Redesigning a nanobody against an IPExxxVDY family protein

The target is an IPExxxVDY family protein from Flavobacteriaceae, possibly a single domain of it.

Target sequence: MIQFDMCESLIILDQSKNGILTFCNRSKLFQLIFNNLCFELYEWELDAFKEYIHQLDASYWEKQLKHWSQQRKIPISVGKKHFIVLVNKEELIEIKQLLRYEKLQPELIGYHDIDYTFIEN

Starting nanobody, numbered sequentially along the chain like the target: QVQLQESGGGLVQAGDSLRLSCTTSGSLSSLKLVGWFRQAPGEEREFGASIYGGTITNYADSVKGRFTISRDNAKNTVYLQMNSLKAEDTAVYYCAAALRFGFGRPEDFDYWGQGTQVTVSS

Predicted complex (target, then binder):
């Protein structure tokens, strides 16, 4: 049974041309959706993925695979599902931007200091 | 085929520290993801900590700030430093490893040790 649509308190943390990052307050899971991919991750899994993505060397892979006819040459390991996601450099940059959401915003504002009508700047 | 062997478990009192070691039969540098899981009787195996490469560490909330994972590729050894131990840390601790990045779920790991018992008395 797929539970994507059952989150009553879904929060959009960031959005891009091809992706969206959300948080479900009920399940405490983040959803990173990019094109046809959806990752459901606990915060600590998302933090690890963020660091992994930032360490990927796009130039290395583009050079190693320069003779491939495929346009997506940068492999992203996504766990033991025997599944490698291939992206191009522009997509990698977009994923990096989605993963730069300000998770410190709760600490700077404090969940206990907000009635969730959010502070206007 | 890589083999993992944990050591350093035992009986300690709450508040004590304990350091677990995991030695590999092959080159640790080829095992990009290494982690520690734990399992209390009657419960599912629970993620504790992982390290990807030399720098990307990850911890379950229940151990964050108290446990530190590290690796020494020259000694083919992974460590788990456990400080401020609590009775709820009592479990069999398993070392696990994989060739590529993963999210710290059991199915992300290719190789598993036999486990070492850690018992924390109050």
């Amino acid at each position: 049974m797929i539970q994507f649509d059952m989150c009553e308190s879904l929060i959009i943390l960031d959005q891009s041309k091809n992706g969206i990052l959300t948080f479900c307050n009920r399940s405490k899971l983040f959803q990173l959706i990019f094109n046809n991919l959806c990752f459901e991750l606990y915060e600590w899994e998302l933090d690890a993925f963020k660091e992994y993505i930032h360490q990927l060397d796009a130039s290395y892979w583009e050079k190693q695979l320069k003779h491939w006819s495929q346009q997506r040459k940068i492999p992203i390991s996504v766990g033991k599902k025997h599944f490698i996601v291939l992206v191009n450099k522009e997509e990698l940059i977009e994923i990096k931007q989605l993963l730069r959401y300000e998770k410190l915003q709760p600490e700077l504002i404090g969940y206990h200091d907000i009635d969730y009508t959010f502070i206007e700047n | 085929q890589v083999q993992l062997q944990e050591s350093g478990g035992g009986l300690v009192q709450a508040g004590d520290s304990l350091r677990l070691s995991c030695t590999t039969s092959g080159s640790l540098s080829s095992l990009k993801l290494v982690g520690w899981f734990r399992q209390a009787p009657g419960e599912e195996r629970e993620f504790g900590a992982s390290i990807y490469g030399g720098t990307i560490t990850n911890y379950a909330d229940s151990v964050k700030g108290r446990f530190t994972i590290s690796r020494d590729n020259a000694k083919n050894t992974v460590y788990l430093q456990m400080n401020s131990l609590k009775a709820e840390d009592t479990a069999v601790y398993y070392c696990a490893a994989a060739l590529r990045f993963g999210f710290g779920r059991p199915e992300d790991f290719d190789y598993w040790g036999q486990g070492t018992q850690v018992t924390v008395s109050s």

All structures and binding effects described here are computed predictions, and none comes from a measurement.

The first trial is I56Y/T57R/G102R/D110Y, and the takeaway is that predicted binding deteriorates sharply. In the parent sequence, the best design so far, I56 of CDR2 lies against target helix residues E51, Y52 and Q55. T57 grazes target E51, G102 in CDR3 grazes target G79, and D110 has no consistent partner. The variant cannot be placed reliably on the target. Larger side chains at 56, 57 or 102 might crowd the interface, but we cannot single out a cause.

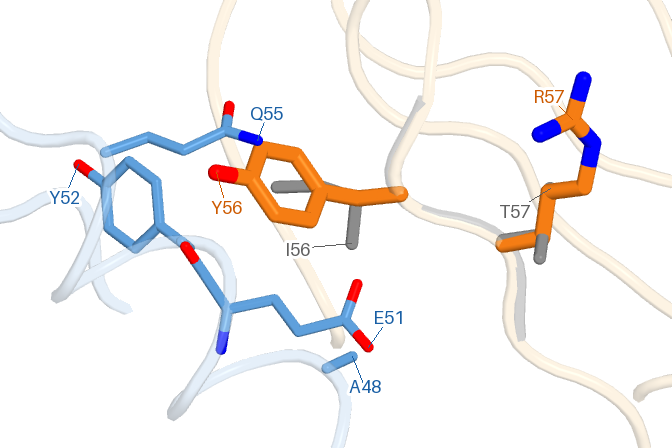
I56Y and T57R are overlaid on the parent's pose near target A48, E51, Y52 and Q55, with old side chains gray, new ones orange and target residues blue. Dashes in these pictures mark polar contacts in a single prediction; some don't hold up in repeat predictions, and the text doesn't count them.

The Y52F/R105E variant looks like a far worse binder than the parent sequence in the prediction. The binder's Y52, in CDR2, rests against the target's own Y52, while R105 in CDR3 forms a salt bridge with target E45 and a hydrogen bond to the backbone of target E40. No dependable pose emerges for the variant. Putting a glutamate opposite E45 is the likelier problem, although the lost tyrosine hydroxyl is not tested separately.

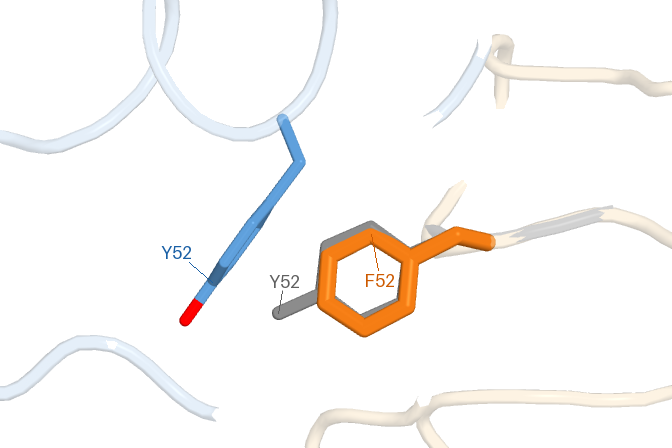
Y52F is overlaid on the parent's pose beside target Y52.

With R100F/F109Y, modelled binding is much looser. Binder R100 skims the target at S77, G79, K80, H82 and I84, and F109 makes no lasting contact. The variant's position is uncertain, and such faint starting contacts do not explain so large a loss.

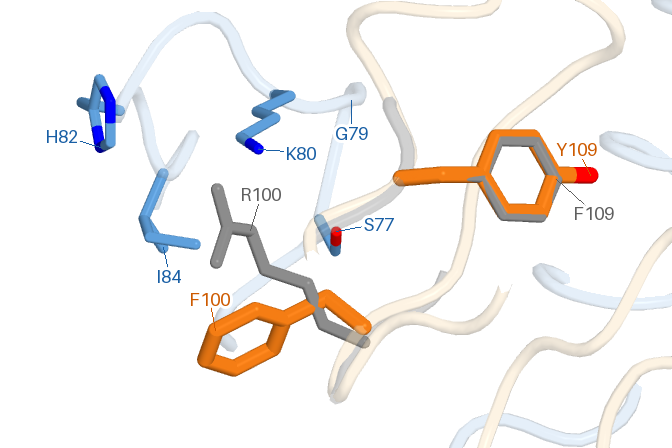
R100F and F109Y are overlaid on the parent's pose, with target S77, G79, K80, H82 and I84.

F101W/G102N/F103L/G104Y, within CDR3, strongly disfavors predicted binding. Binder F101 sits among target A48, F49, Y52 and S77, with its backbone hydrogen bonded to S77. Binder F103 nestles against target F39, L41, E45, F49 and V78. The two rings thus cover a largely hydrophobic patch, while the glycines make little or no contact. The variant finds no convincing pose. Reshaping both rings could spoil the fit, and replacing the glycines could restrict the loop.

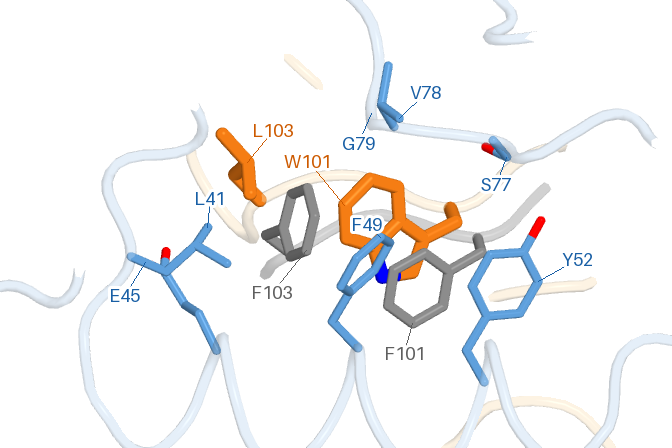
F101W and F103L are overlaid on the parent's pose, with target L41, E45, F49, Y52, S77, V78 and G79.

For F101H alone, the upshot is a steep fall in predicted binding. Histidine keeps a flat ring but is smaller and much more polar than phenylalanine, and the variant has no well-defined placement. I infer that the surface formed by target A48, F49 and Y52 suits a nonpolar ring, since burying histidine's nitrogens without partners would be costly.

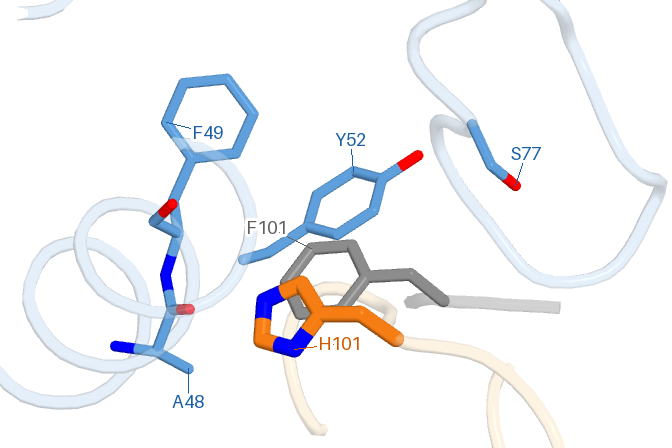
F101H is shown with target A48, F49, Y52 and S77.

The T55S variant is predicted to bind neither better nor worse than the parent sequence. T55 in CDR2 makes a hydrogen bond to target Q55, whereas serine, despite keeping the hydroxyl, holds no persistent contact. That bond appears to contribute little, and the parent retains threonine.

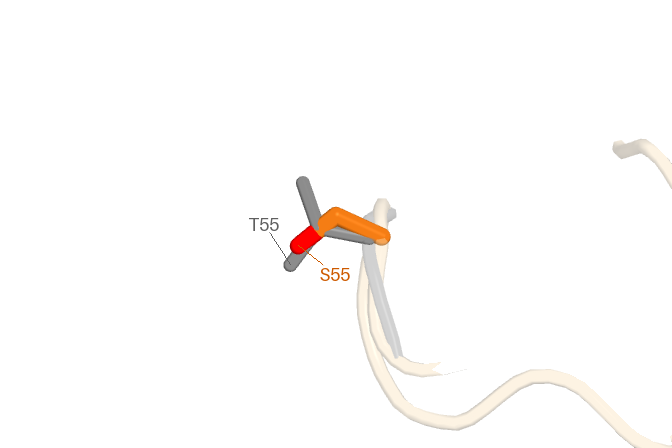
T55S is shown with the parent overlaid on the variant's pose and no target residue near enough to draw.

I56N leaves computed binding about on par with the parent sequence. Isoleucine's contacts with target Y52 and Q55 disappear, while asparagine stays against E51, reaches A48 and hydrogen bonds to the A48 backbone. Elsewhere, binder E107 gains a salt bridge with target K80, and binder N58 loses its hydrogen bond to the backbone of target W44. The gains and losses may cancel, so position 56 seems not to need a hydrophobic residue. The replacement is not kept.

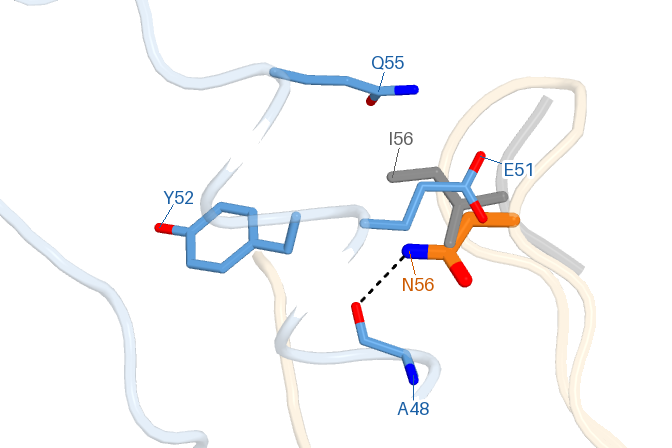
I56N is shown with target A48, E51, Y52 and Q55.

L33Q/I56S/L99G/R100Y, spread over all three CDRs, weighs heavily against predicted binding. Binder I56 gives up its bulk against the target helix, R100 has only glancing contacts to lose, and neither leucine engages the target consistently. The variant cannot be positioned with confidence. The leucines may support the binder's own loops, but these replacements cannot be disentangled here.

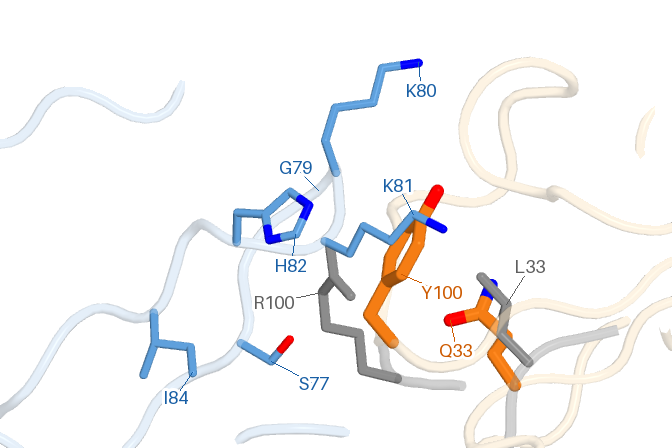
R100Y and L33Q are shown with target S77, G79, K80, K81, H82 and I84.

The verdict on R100N/G102S/F103Q/D108N is that modelled binding drops severely. Binder R100, G102 and D108 only brush the target around G79, whereas F103 is well seated against F39, L41, F49 and V78. Again there is no trustworthy pose. A polar glutamine on that hydrophobic surface is my main suspect, though it is not isolated.

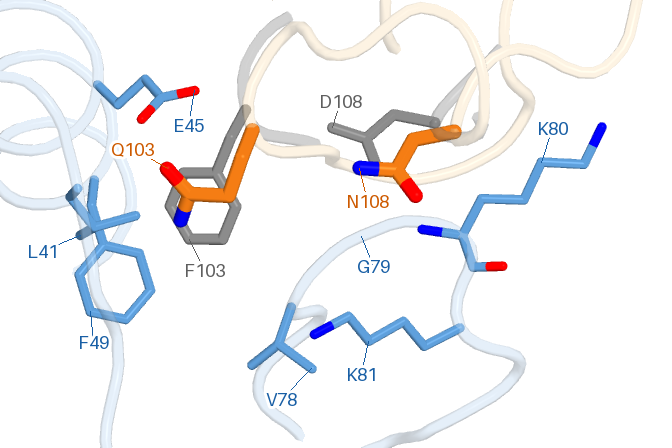
F103Q and D108N are overlaid on the parent's pose, with target L41, E45, F49, V78, G79, K80 and K81.

The G53R/G54E/R100Y/G102A variant looks like a worse predicted binder than the parent sequence. The CDR2 glycines have no regular target partners, R100 and G102 have only marginal ones, and the variant's pose is unresolved. The contacts offer no explanation, although glycines often permit turns that other residues make less easily.

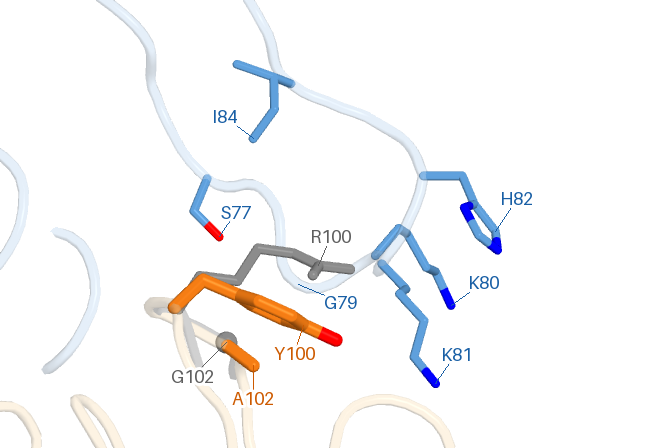
R100Y and G102A are shown with target S77, G79, K80, K81, H82 and I84.

R100E/F101V/D108H/F109Y is expected to bind far more loosely. Of these binder positions, only 101 has substantial contacts, and valine is too short to cover target A48, F49 and Y52 as phenylalanine does. The variant has no reliable placement. The result agrees with the sensitivity seen for F101H, though the other replacements may contribute.

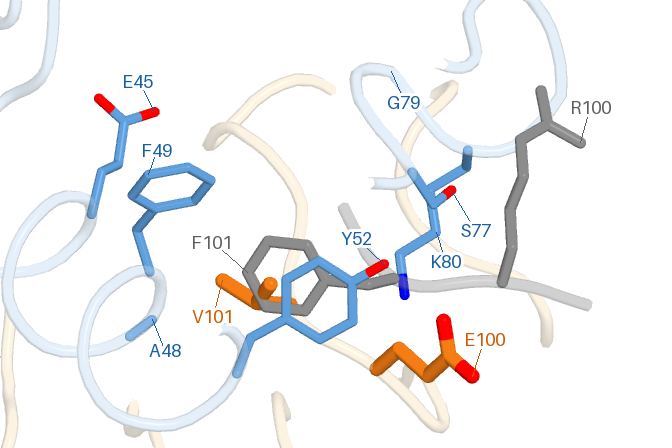
F101V and R100E are shown with target E45, A48, F49, Y52, S77, G79 and K80.

T57K/G104S, in CDR2 and CDR3, favors predicted binding. Binder T57 only grazes target E51, and K57 makes no sustained contact, so there is no sign of a new salt bridge. Where G104 had no stable partner, S104 now lies against target E45 and hydrogen bonds to it through the binder backbone. Binder I56 also gains contact with target A48. The serine offers the more visible explanation, but neither replacement is tested alone. Both enter the parent sequence.

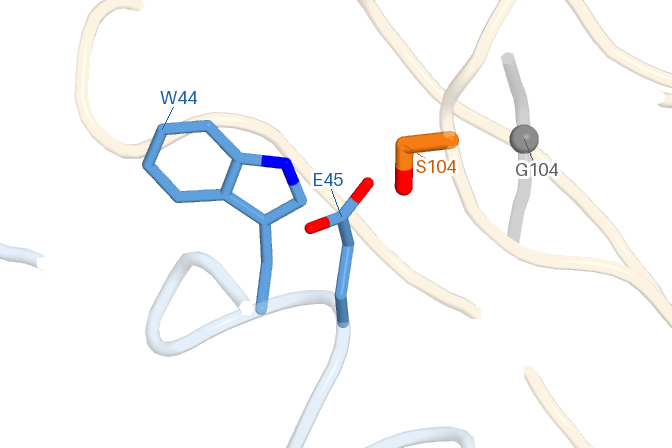
G104S is shown with target W44 and E45.

For D108L, the takeaway is a large decline in predicted binding. In the updated parent, binder D108 rests against target G79, beside K80, and with leucine the pose becomes uncertain. A hydrophobic side chain probably suits this lysine-bearing loop poorly, since it can offer neither charge nor hydrogen bonds.

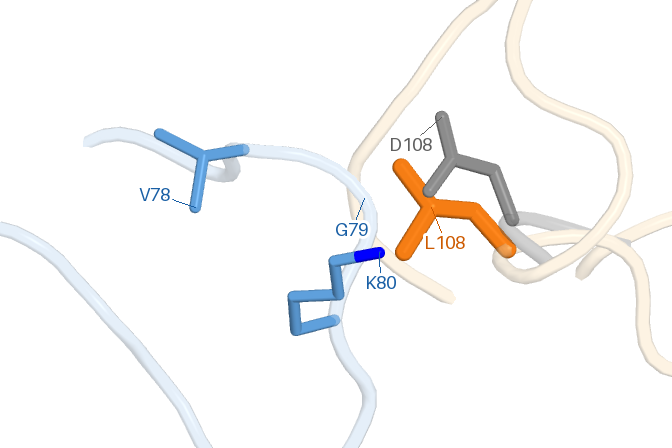
D108L is overlaid on the parent's pose, with target V78, G79 and K80.

The Y59W variant looks like a better binder than the parent sequence in the model. At this CDR2 position, tyrosine and tryptophan alike only just reach target W44, so direct contact does not account for the gain. The visible difference is in CDR3, where the side chain of binder S104 now hydrogen bonds to target E45. The effect may be indirect, perhaps a small shift in how the binder sits. Y59W is carried forward.

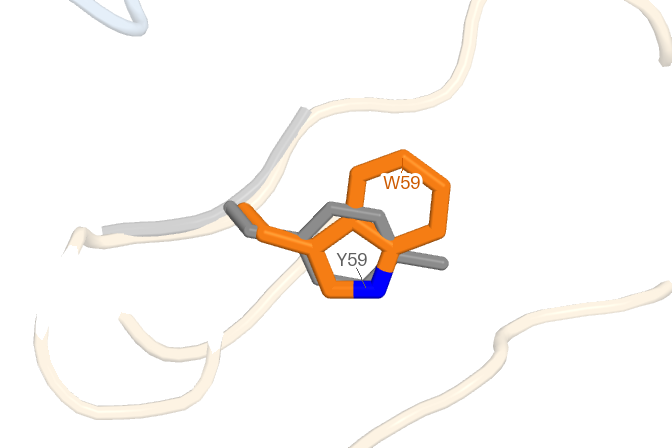
Y59W is shown with no target residue near enough to draw.

With N58H, predicted binding is looser than the parent's. Binder N58 contacts target W44 and A48 and hydrogen bonds to the W44 backbone. Histidine sits further along the helix, against D47 and A48, with hydrogen bonds to E51 and the A48 backbone. Meanwhile, binder I56 loses its contact with target Y52. In this background, the new bonds apparently fail to repay what is lost, so N58 stays.

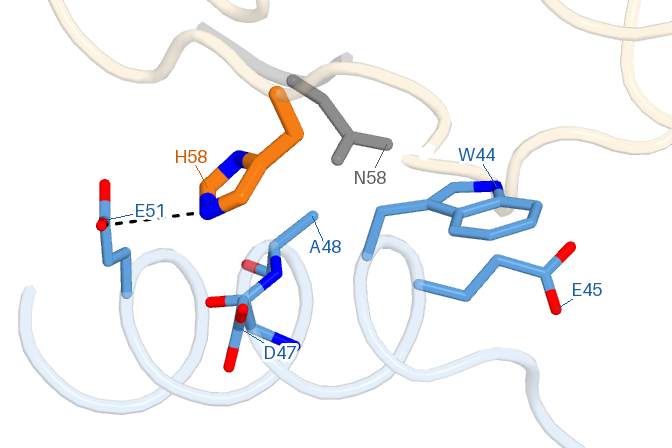
N58H is shown with target W44, E45, D47, A48 and E51.

I56S/N58H/R100D/G102A, across CDR2 and CDR3, promotes predicted binding. Binder S56 trades isoleucine's contacts with target A48, E51, Y52 and Q55 for a hydrogen bond to E51. H58 leaves target W44 and settles against D47, A48 and E51. In CDR3, R100 lies against target K81 in the parent, whereas D100 contacts S77. A102 lightly brushes target V78 as well as G79.

Since N58H alone lowers predicted binding, context matters here. A smaller neighbor at 56 may accommodate histidine better, and removing arginine from beside the target's lysines may relieve repulsion. Both ideas are inferences, and I56S, G102A and even an acidic residue at 100 have all appeared in poorer combinations. The credit belongs to the set, which becomes the parent sequence.

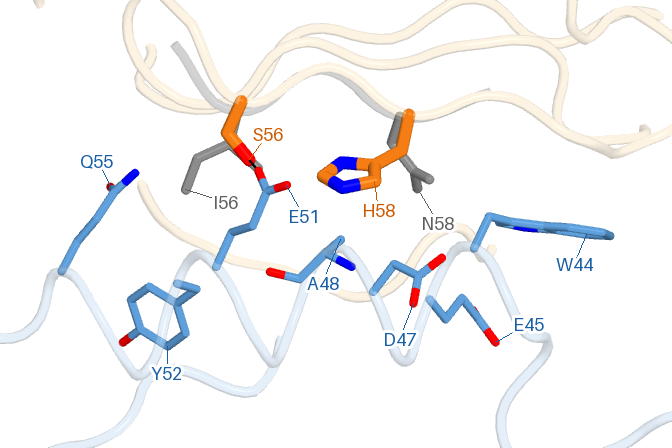
N58H and I56S are shown with target W44, E45, D47, A48, E51, Y52 and Q55.

The upshot of D108Q is that predicted binding holds steady. Binder D108 now contacts target G79 and forms a salt bridge with K80. Glutamine keeps the G79 contact and hydrogen bonds to the K80 backbone instead, while binder S104 loses its close packing against target E45. Read alongside D108L, this suggests that polarity matters more here than charge. The parent keeps aspartate.

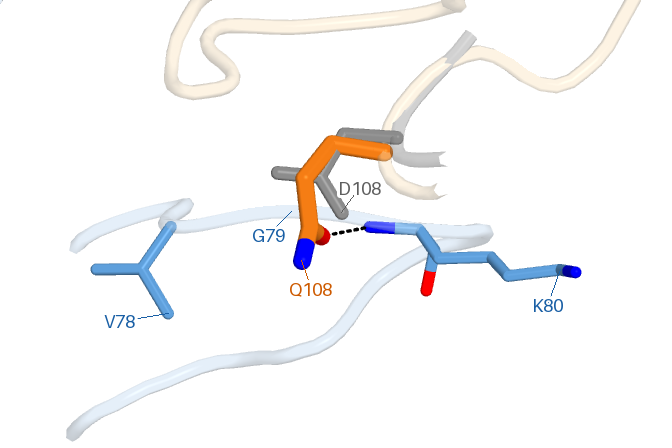
D108Q is shown with target V78, G79 and K80.

The best design overall carries I56S/T57K/N58H/Y59W/R100D/G102A/G104S. It is predicted to bind far better than the starting nanobody, with moderate confidence in the modelled interface.

Final sequence: QVQLQESGGGLVQAGDSLRLSCTTSGSLSSLKLVGWFRQAPGEEREFGASIYGGTSKHWADSVKGRFTISRDNAKNTVYLQMNSLKAEDTAVYYCAAALDFAFSRPEDFDYWGQGTQVTVSS

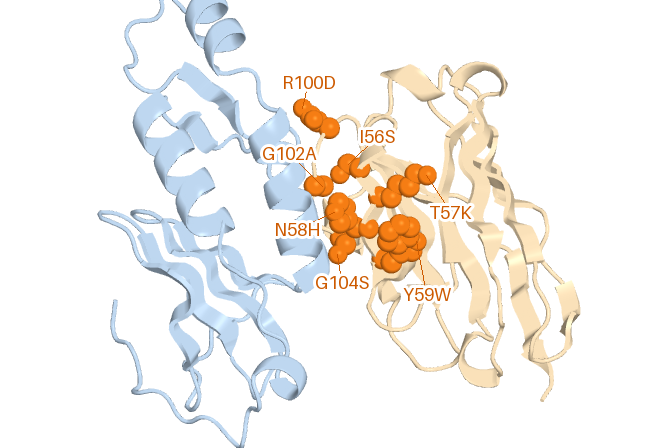
The final complex has the target in pale blue and the binder in pale orange, with side chains that differ from the start as orange spheres.

For this target, the predictions favor phenylalanines at binder positions 101 and 103, covering the hydrophobic surface around target F39, L41, A48, F49 and Y52. The evidence is direct for 101, while 103 is only ever changed in combination. Beside them, the favored design surrounds target E45 with a small hydrogen-bonding serine at 104 and a positively charged arginine at 105. Facing the target's loop from S77 to K81, it places aspartate at 100, alanine at 102 and a polar residue at 108, where aspartate and glutamine do about equally well.

Along the target helix, the models favor serine at binder position 56 and histidine at 58 as part of the set with D100 and A102. Binder Y52 stays against target Y52, and framework residues F47, A60 and D61 lie against target W44, although D61 comes close to the like-charged target E43. W59 helps with little direct contact, K57 has no demonstrated role of its own, and 55 accepts threonine or serine.

The predictions argue most clearly against histidine at 101, leucine at 108 and histidine at 58 on its own. Less directly, they discourage reshaping either phenylalanine, reversing the charge at 105, or putting aromatic residues at 100 and large ones at 102 and 104.